# Shaping a nanobody against a DUF86 protein

How can a binder cover greasy side chains while also satisfying the charges beside them? That is the problem posed by this largely helical site on a DUF86 domain-containing protein from Methanoregula sp., where leucines and a tyrosine lie among lysines and glutamates.

Target: MSGRNTLELIHGILTEITKVSRLIEGYQYEDFYRDEQTYTMVTGCIRNLDTMARQMPTIIQVKYALLPWKELAALEEEVAHADTVTRPGVIWRICTETLPRIQPLVENLIEELEK

Starting nanobody: QVQLVESGGGLVQPGGSLRLSCAASGFTSSIKVMAWFRQAPGKEREGVSWLLLKGDVPTYVDSVKDRFTISRHNANNTVYLQMNMLKPEDTAIYYCAAKLSIGNVLYSDAYDYWGQGTQVTVSS

In silico complex, binder last:
């Protein structure tokens, strides 16, 4: 079987983004960092997003440059550079600001590719 | 079938602000991306900012990030570029462009419709 196709990677990205949205639905920041299970699952989703963005072929990244491939591919680095005190806040901002901004870009790309 | 008309250019001192407008008319329902390009004297036309219309998602080149804001009003066919903290290197003719797909947005020759341009001059 050939390697992963581009559309599968893009669908995987949307799946992780929407999973994060559901995991934190109705949460305030205090709820998030006190819920160790949710915190762990969200961190896993962020790692998966970073991995899938790094696997995206360069020609696709250039063709669909509206998507912030480099930002997605840097999520783990952003989390890792935060110290223990600030890391939950960095993850929270990714979940509540970064991923919601990116979601419509991914949805539009899927729509265009599935025509 | 789509006409784009820019306005709002002018002369401004460094640190000043301008708001560019791009009014779109005609068969605008097929447009996926509205963009601003600029061309400085002796340079190639370069992309500045993009708006994905479904979802109103803005994108910017790094050199204008945090200074420029692309937006549009309530389903009208006008896109704006608010330019703050203007610098002499922002001096250019600014063009509005429209694309019917989201691929190849960085390449000016891939755009389907263009306005005539509006001059922005930043000098002391």
């Amino acid at each position: 079987m050939s390697g992963r196709n581009t559309l599968e990677l893009i669908h995987g990205i949307l799946t992780e983004i929407t999973k994060v949205s559901r995991l934190i639905e109705g949460y305030q920041y205090e709820d998030f960092y006190r819920d160790e299970q949710t915190y762990t699952m969200v961190t896993g989703c962020i790692r998966n997003l970073d991995t899938m963005a790094r696997q995206m072929p360069t020609i696709i990244q250039v063709k669909y440059a509206l998507l912030p491939w480099k930002e997605l591919a840097a999520l783990e680095e952003e989390v890792a550079h935060a110290d223990t005190v600030t890391r939950p806040g960095v993850i929270w901002r990714i979940c509540t600001e970064t991923l919601p901004r990116i979601q419509p870009l991914v949805e539009n790309l899927i729509e265009e590719l599935e025509k | 079938q789509v006409q784009l008309v820019e306005s709002g250019g002018g002369l401004v001192q460094p640190g000043g602000s301008l708001r560019l407008s791009c009014a779109a008319s005609g068969f605008t329902s097929s447009i996926k991306v509205m963009a601003w390009f600029r061309q400085a004297p002796g340079k190639e036309r370069e992309g500045v900012s993009w708006l994905l219309l479904k979802g109103d998602v803005p994108t910017y080149v790094d050199s204008v990030k945090d200074r420029f804001t692309i937006s549009r009003h309530n389903a009208n066919n006008t896109v704006y570029l608010q330019m703050n903290m203007l610098k002499p290197e922002d001096t250019a003719i600014y063009y509005c462009a429209a694309k019917l797909s989201i691929g190849n947005v960085l390449y000016s020759d891939a755009y389907d419709y263009w306005g005539q341009g509006t001059q922005v001059t930043v000098s002391s």

Every structure and outcome here is computed, with no assay behind it. Each design is compared with the parent, the best design so far. Numbering runs sequentially along each chain, not by an antibody scheme. Mutated residues belong to the binder, and the partners they touch belong to the target.

## Design 1

Problem: Take phenylalanine in place of Leu52, valine in place of both Ser101 and Gly103, and tryptophan in place of Asn104. Leu52 packs against the target's Leu105 and Asn108, Ser101 and Gly103 graze Glu112, and Asn104 hydrogen-bonds to Lys63, backbone to backbone. Is this set worth keeping?

Solution: No, predicted binding declines sharply, and no reliable pose emerges. All four side chains grow, so crowding is plausible.

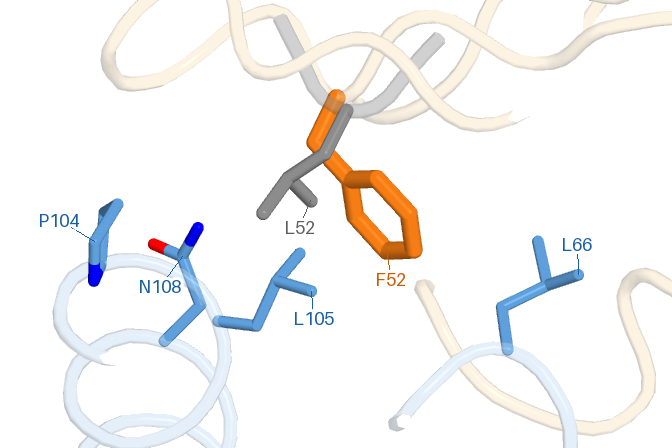
Phenylalanine (orange) in place of Leu52 (gray), with the target's Leu66, Pro104, Leu105 and Asn108 (blue). The close-ups each come from a single predicted structure, whose polar contacts are dashed; the description keeps to bonds found in a majority of the models.

## Design 2

Problem: Does arginine in place of Ser101, a CDR3 residue that only brushes the target's Glu112, help or harm?

Solution: It harms predicted binding greatly, leaving the pose uncertain. An opposite charge is nearby, but arginine may be too long to fit here.

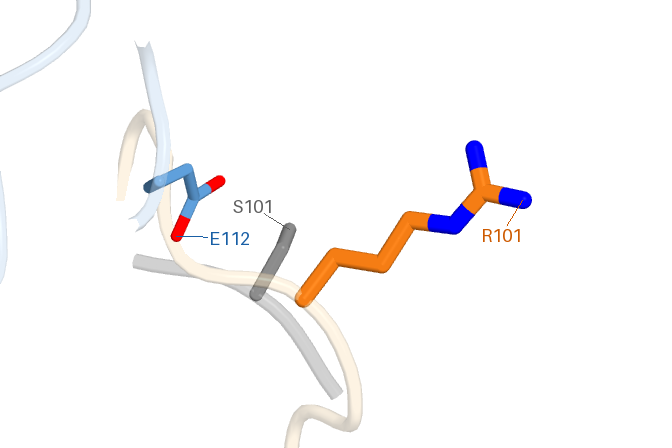
Arginine in place of Ser101, overlaid on the parent's pose, near Glu112.

## Design 3

Problem: Val105 rests against the target's Leu66. With threonine in place of Val105, does the binder attach better?

Solution: No, it is predicted to attach far less well, with no dependable pose. Threonine keeps valine's shape but swaps a methyl for a hydroxyl, suggesting that this contact needs to be nonpolar.

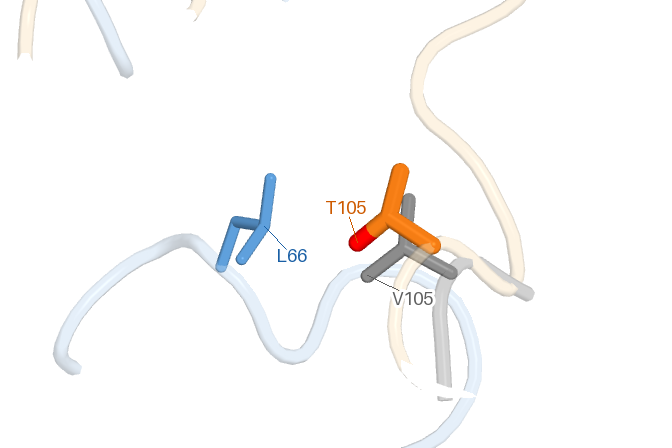
Threonine in place of Val105, beside Leu66.

## Design 4

Problem: Put tryptophan in place of Lys32, asparagine in place of Lys54, leucine in place of Val57 and glycine in place of Asn104. Lys32 lies near the target's like-charged Lys115, Lys54 holds Asn108 and Glu111, Val57 covers Pro104 and Leu105, and Asn104 bonds to Lys63. Could this weaken the interaction?

Solution: Yes, the predicted weakening is large, and the placement is doubtful. Asparagine cannot keep Lys54's salt bridge to Glu111, one possible cause among several.

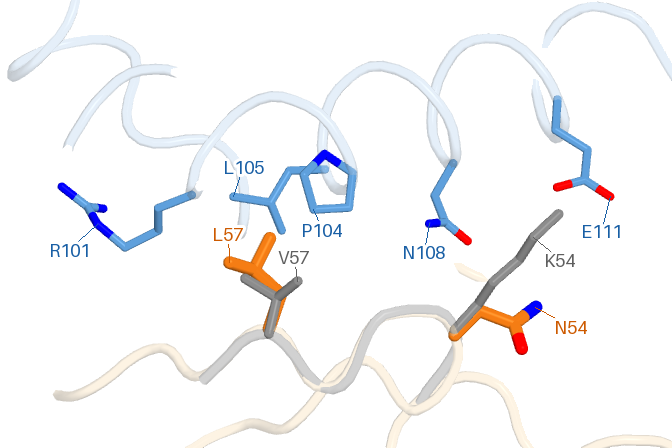
Leucine in place of Val57 and asparagine in place of Lys54, overlaid on the parent's pose, near Pro104, Leu105, Asn108 and Glu111.

## Design 5

Problem: Gly103 skims the target's Lys63, Tyr64 and Glu112. Is alanine in place of Gly103 worth adopting?

Solution: Yes, predicted binding improves, and this becomes the parent. Ala103 packs against Lys63 and Tyr64, while the binder's Ser101 gains a hydrogen bond to Glu112. The added methyl probably fills a gap and may steady the loop.

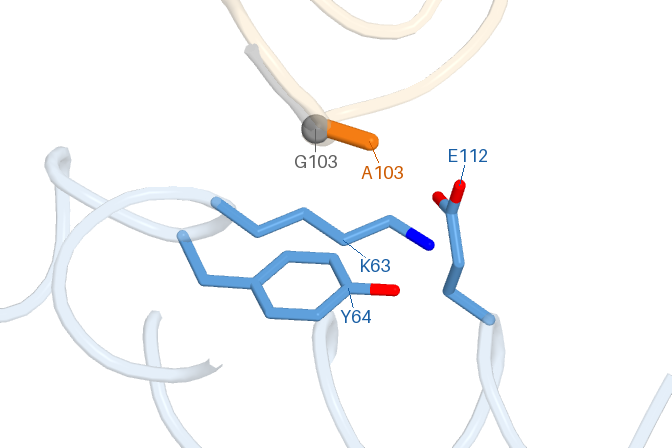
Alanine in place of Gly103, with Lys63, Tyr64 and Glu112.

## Design 6

Problem: In CDR2, try aspartate in place of Leu52, arginine in place of Lys54 and isoleucine in place of Thr59. The old residues meet the target's Leu105 and Asn108, Asn108 and Glu111, and Leu66, respectively. Help or harm?

Solution: Severe predicted harm, without a trustworthy pose. Burying aspartate's charge against Leu105 could be costly, though that mutation is not isolated.

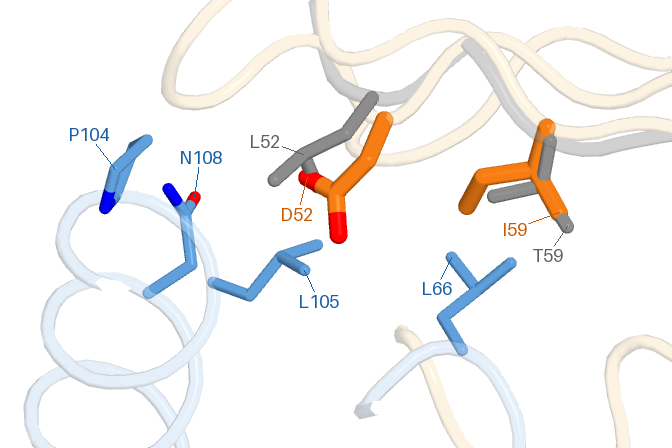
Isoleucine in place of Thr59 and aspartate in place of Leu52, overlaid on the parent's pose, near Leu66, Leu105 and Asn108.

## Design 7

Problem: Consider glutamate in place of Lys32, valine in place of Lys54 and isoleucine in place of Leu106. Both lysines now form salt bridges with the target's Glu111, and Leu106 touches Ala65. Does the binder attach better?

Solution: No, modelled attachment is much poorer and the pose unresolved. Glu111 loses both positive partners and may face a repelling charge instead.

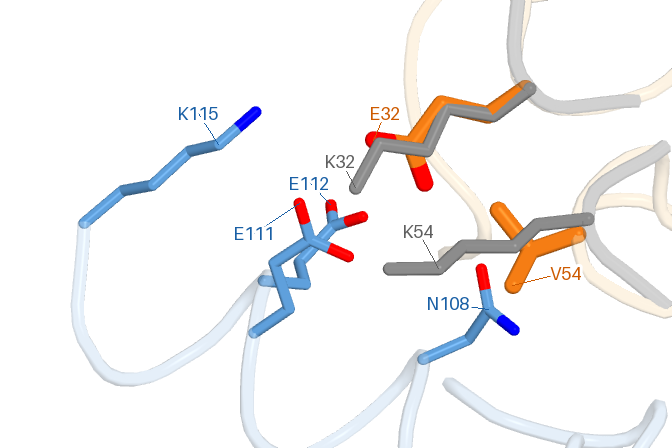
Valine in place of Lys54 and glutamate in place of Lys32, overlaid on the parent's pose, near Asn108, Glu111, Glu112 and Lys115.

## Design 8

Problem: Use tyrosine in place of Val33, phenylalanine in place of Leu52, histidine in place of Thr59 and tryptophan in place of Asn104. Val33 grazes the target's Leu66, Thr59 packs against it, Leu52 meets Leu105 and Asn108, and Asn104 bonds to Lys63. Could the interaction weaken?

Solution: Yes, markedly, in the prediction. Tyr33 and His59 pack against Leu66, Phe52 adds Pro104, and Trp104 adds Val62. However, the binder's Lys54 loses Asn108 and Val57 shifts from Pro104 toward Arg101. The rings may push CDR2 out of position.

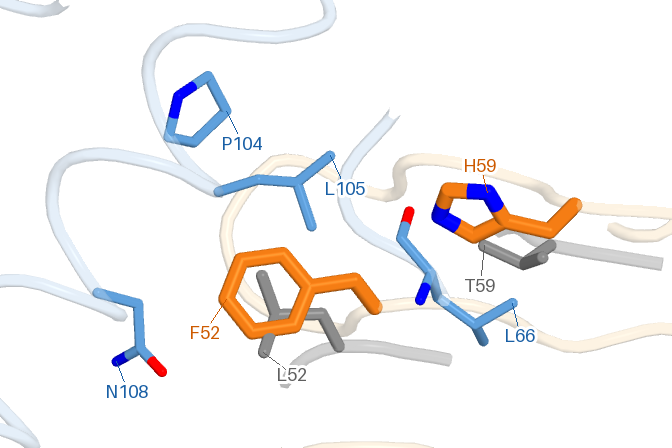
Phenylalanine in place of Leu52 and histidine in place of Thr59, with Leu66, Pro104, Leu105 and Asn108.

## Design 9

Problem: Is arginine in place of Val105, which contacts the target's Leu66, worth keeping?

Solution: No, computed binding falls steeply, with no credible pose. As with threonine, a polar group seems unwelcome against this leucine, and arginine adds bulk too.

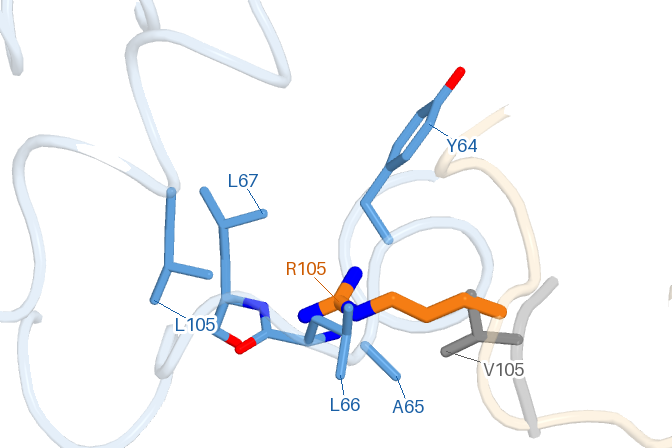
Arginine in place of Val105, overlaid on the parent's pose, near Tyr64, Ala65 and Leu66.

## Design 10

Problem: Take leucine in place of Ile102, glutamate in place of Ala103 and histidine in place of Asn104. Ile102 nestles among the target's Tyr64, Asn108 and Leu109, Ala103 meets Lys63 and Tyr64, and Asn104 bonds to Lys63. Does this help or harm?

Solution: Neither, really; predicted binding is similar, and the parent stays. Leu102 adds packing against Glu112, and His104 keeps the backbone bond. Glu103 forms a salt bridge with Lys63 but sits near the like-charged Glu112, which loses its bond to Ser101. Gains and losses may cancel.

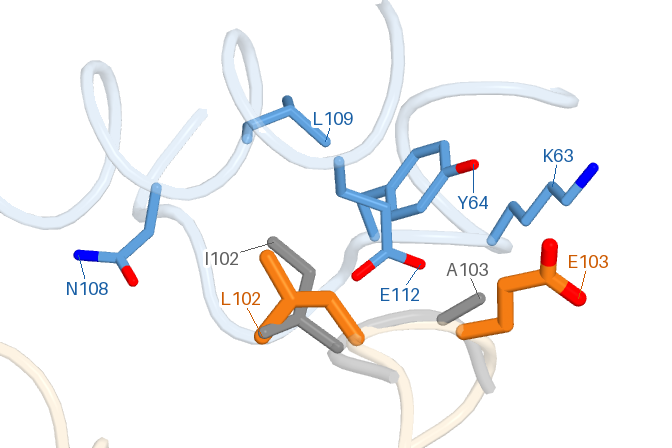
Leucine in place of Ile102 and glutamate in place of Ala103, with Lys63, Tyr64, Leu109 and Glu112.

## Design 11

Problem: Put isoleucine in place of both Leu52 and Leu106, glutamate in place of Thr59 and threonine in place of Asn104. The leucines cover the target's Leu105, Asn108 and Ala65, Thr59 meets Leu66, and Asn104 bonds to Lys63. Is attachment better?

Solution: No, it is predicted to be far worse, and the pose is unclear. A charge beside Leu66 is one suspect, and extra branching near the backbone is another.

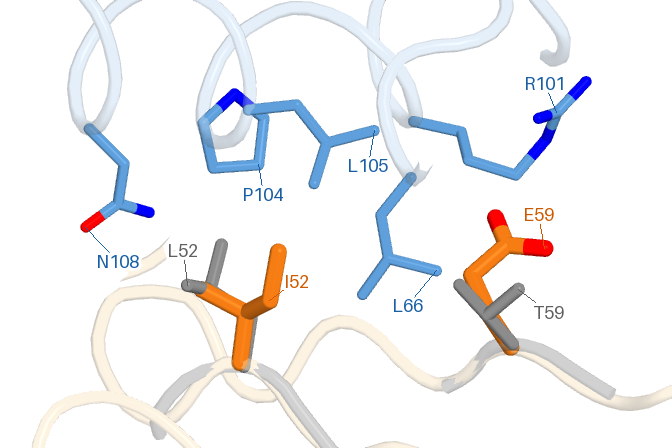
Isoleucine in place of Leu52 and glutamate in place of Thr59, with Leu66, Leu105 and Asn108.

## Design 12

Problem: Try glutamine in place of Lys32, alanine in place of Val57 and isoleucine in place of Val105. The old residues contact the target's Glu111, Pro104 and Leu105, and Leu66, respectively. Could this weaken the interaction?

Solution: Yes, the expected loss is large, with no settled pose. Removing a salt bridge and shrinking a hydrophobic contact could both contribute.

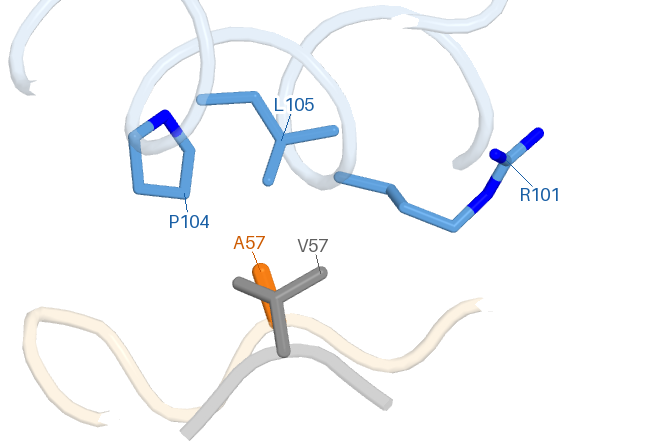
Alanine in place of Val57, with Arg101, Pro104 and Leu105.

## Design 13

Problem: Consider asparagine in place of Asp56, leucine in place of Ile102 and serine in place of Asp109. Neither aspartate has a lasting contact, while Ile102 packs against the target's Tyr64, Asn108 and Leu109. Are these worth keeping?

Solution: Yes, predicted binding improves, and all three pass into the new parent. Leu102 retains those contacts, the binder's Leu52 gains Pro104, and Lys32 switches from Glu111 to Glu112. Asn56 and Ser109 stay clear of the target. Shedding negative charge may suit a site bearing glutamates, but the contacts do not single out a cause.

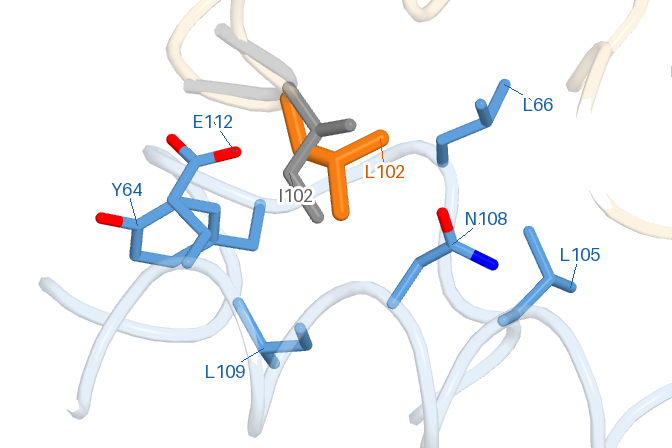
Leucine in place of Ile102, with Tyr64, Asn108, Leu109 and Glu112.

## Design 14

Problem: Use valine in place of Trp50, tyrosine in place of Gly55, asparagine in place of Ser101 and methionine in place of Ala103. Trp50 covers the target's Leu66, Gly55 skims Pro104, Ser101 bonds to Glu112, and Ala103 meets Lys63 and Tyr64. Help or harm?

Solution: Heavy predicted harm, and no convincing pose. Losing tryptophan's broad ring may uncover Leu66, while the enlarged residues may crowd their neighbours.

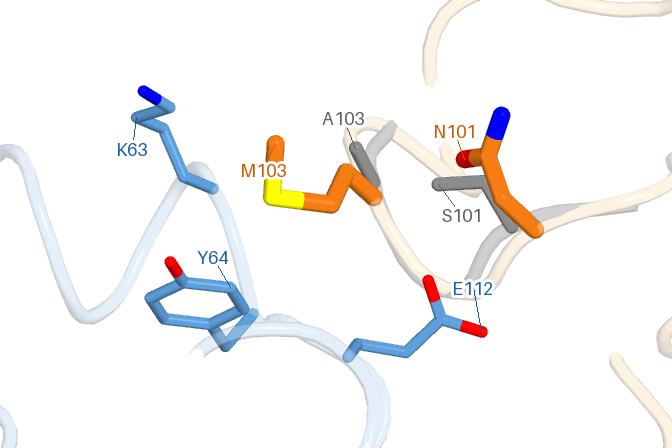
Methionine in place of Ala103 and asparagine in place of Ser101, with Lys63, Tyr64 and Glu112.

## Design 15

Problem: Take aspartate in place of Ser29, arginine in place of Ser30, asparagine in place of Leu52 and isoleucine in place of Leu102. The serines lack stable contacts, Leu52 covers the target's Pro104, Leu105 and Asn108, and Leu102 meets Tyr64, Asn108 and Leu109. Does the binder attach better?

Solution: No, far less well, by prediction. Ile102 keeps those contacts, and Asn52 hydrogen-bonds to Asn108. Yet Asn52 and Val57 both leave Pro104, Lys54 loses its backbone bond to Asn108, and Lys32 loses its salt bridge. A polar residue at 52 may loosen CDR2, though it is not tested alone.

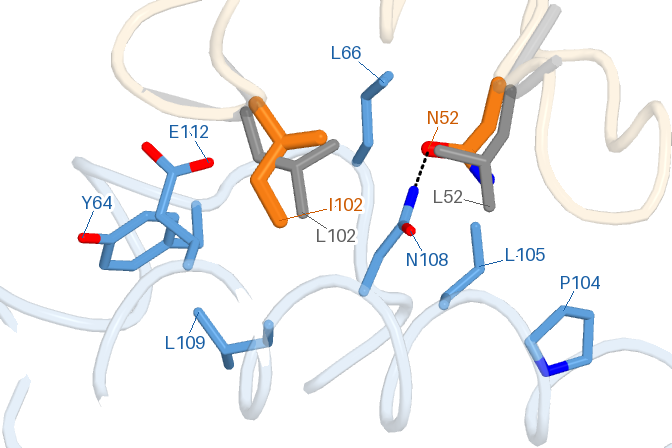
Isoleucine in place of Leu102 and asparagine in place of Leu52, with Tyr64, Pro104, Leu105, Asn108 and Leu109.

## Design 16

Problem: Put phenylalanine in place of Leu106, proline in place of Ser108, methionine in place of Tyr111 and asparagine in place of Asp112. Only Leu106 has a regular partner, the target's Ala65. Could the interaction weaken?

Solution: Unlikely; it is predicted to strengthen, and all four mutations carry forward. Phe106 spans Ala65 and Leu66, while the others still make no lasting contact. Wider hydrophobic cover may help, as may a stiffer, less negative CDR3.

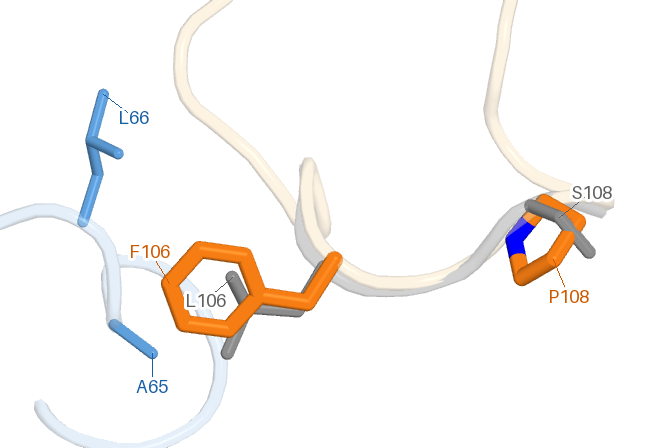
Phenylalanine in place of Leu106 and proline in place of Ser108, with Ala65 and Leu66.

## Design 17

Problem: Leu102 packs among the target's Tyr64, Asn108, Leu109 and Glu112, with a backbone hydrogen bond to Glu112. Is tryptophan in place of Leu102 worth adopting?

Solution: No, predicted binding drops substantially. Trp102 also reaches Leu66, Leu67 and Leu105, but the backbone bond disappears and the binder's Leu52 loses Pro104 and Leu105. The ring probably wedges the surfaces apart.

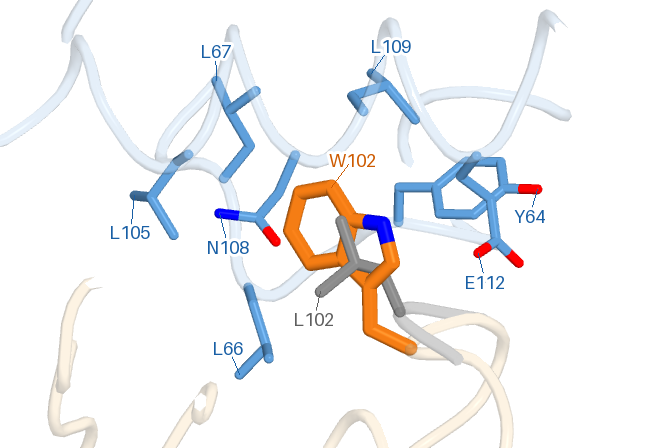
Tryptophan in place of Leu102, with Tyr64, Leu66, Leu105, Leu109 and Glu112.

## What this target wants

Design 16, which inherits the mutations of designs 5 and 13, is the best overall. It is predicted to bind far better than the start, with a confidently modelled interface.

Final nanobody: QVQLVESGGGLVQPGGSLRLSCAASGFTSSIKVMAWFRQAPGKEREGVSWLLLKGNVPTYVDSVKDRFTISRHNANNTVYLQMNMLKPEDTAIYYCAAKLSLANVFYPSAMNYWGQGTQVTVSS

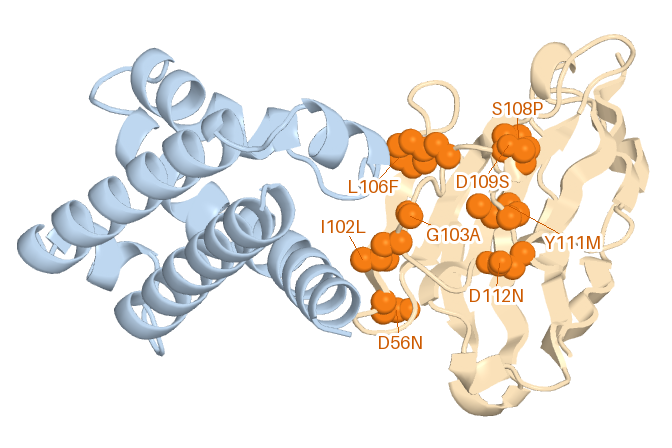
The final complex, with the target pale blue, the binder pale orange and the side chains that differ from the start as orange spheres.

The predictions favor snug, largely nonpolar cover of two patches. The binder's Trp50, Thr59, Val105 and Phe106 surround the target's Leu66, while Leu52 and Val57 cover Pro104 and Leu105. In CDR3, they favor a medium aliphatic residue at 102, against Tyr64 and Leu109, and alanine over glycine at 103.

The favored designs also keep the binder's Lys32 and Lys54 near the target's Glu111 and Glu112, along with backbone hydrogen bonds from position 54 to Asn108, 102 to Glu112 and 104 to Lys63.

Single mutations argue against arginine at 101, tryptophan at 102 and polar side chains at 105. Combined mutations caution, less firmly, against replacing Leu52 or either lysine. Above all, the predictions disfavor extra bulk that gains contacts by displacing existing ones.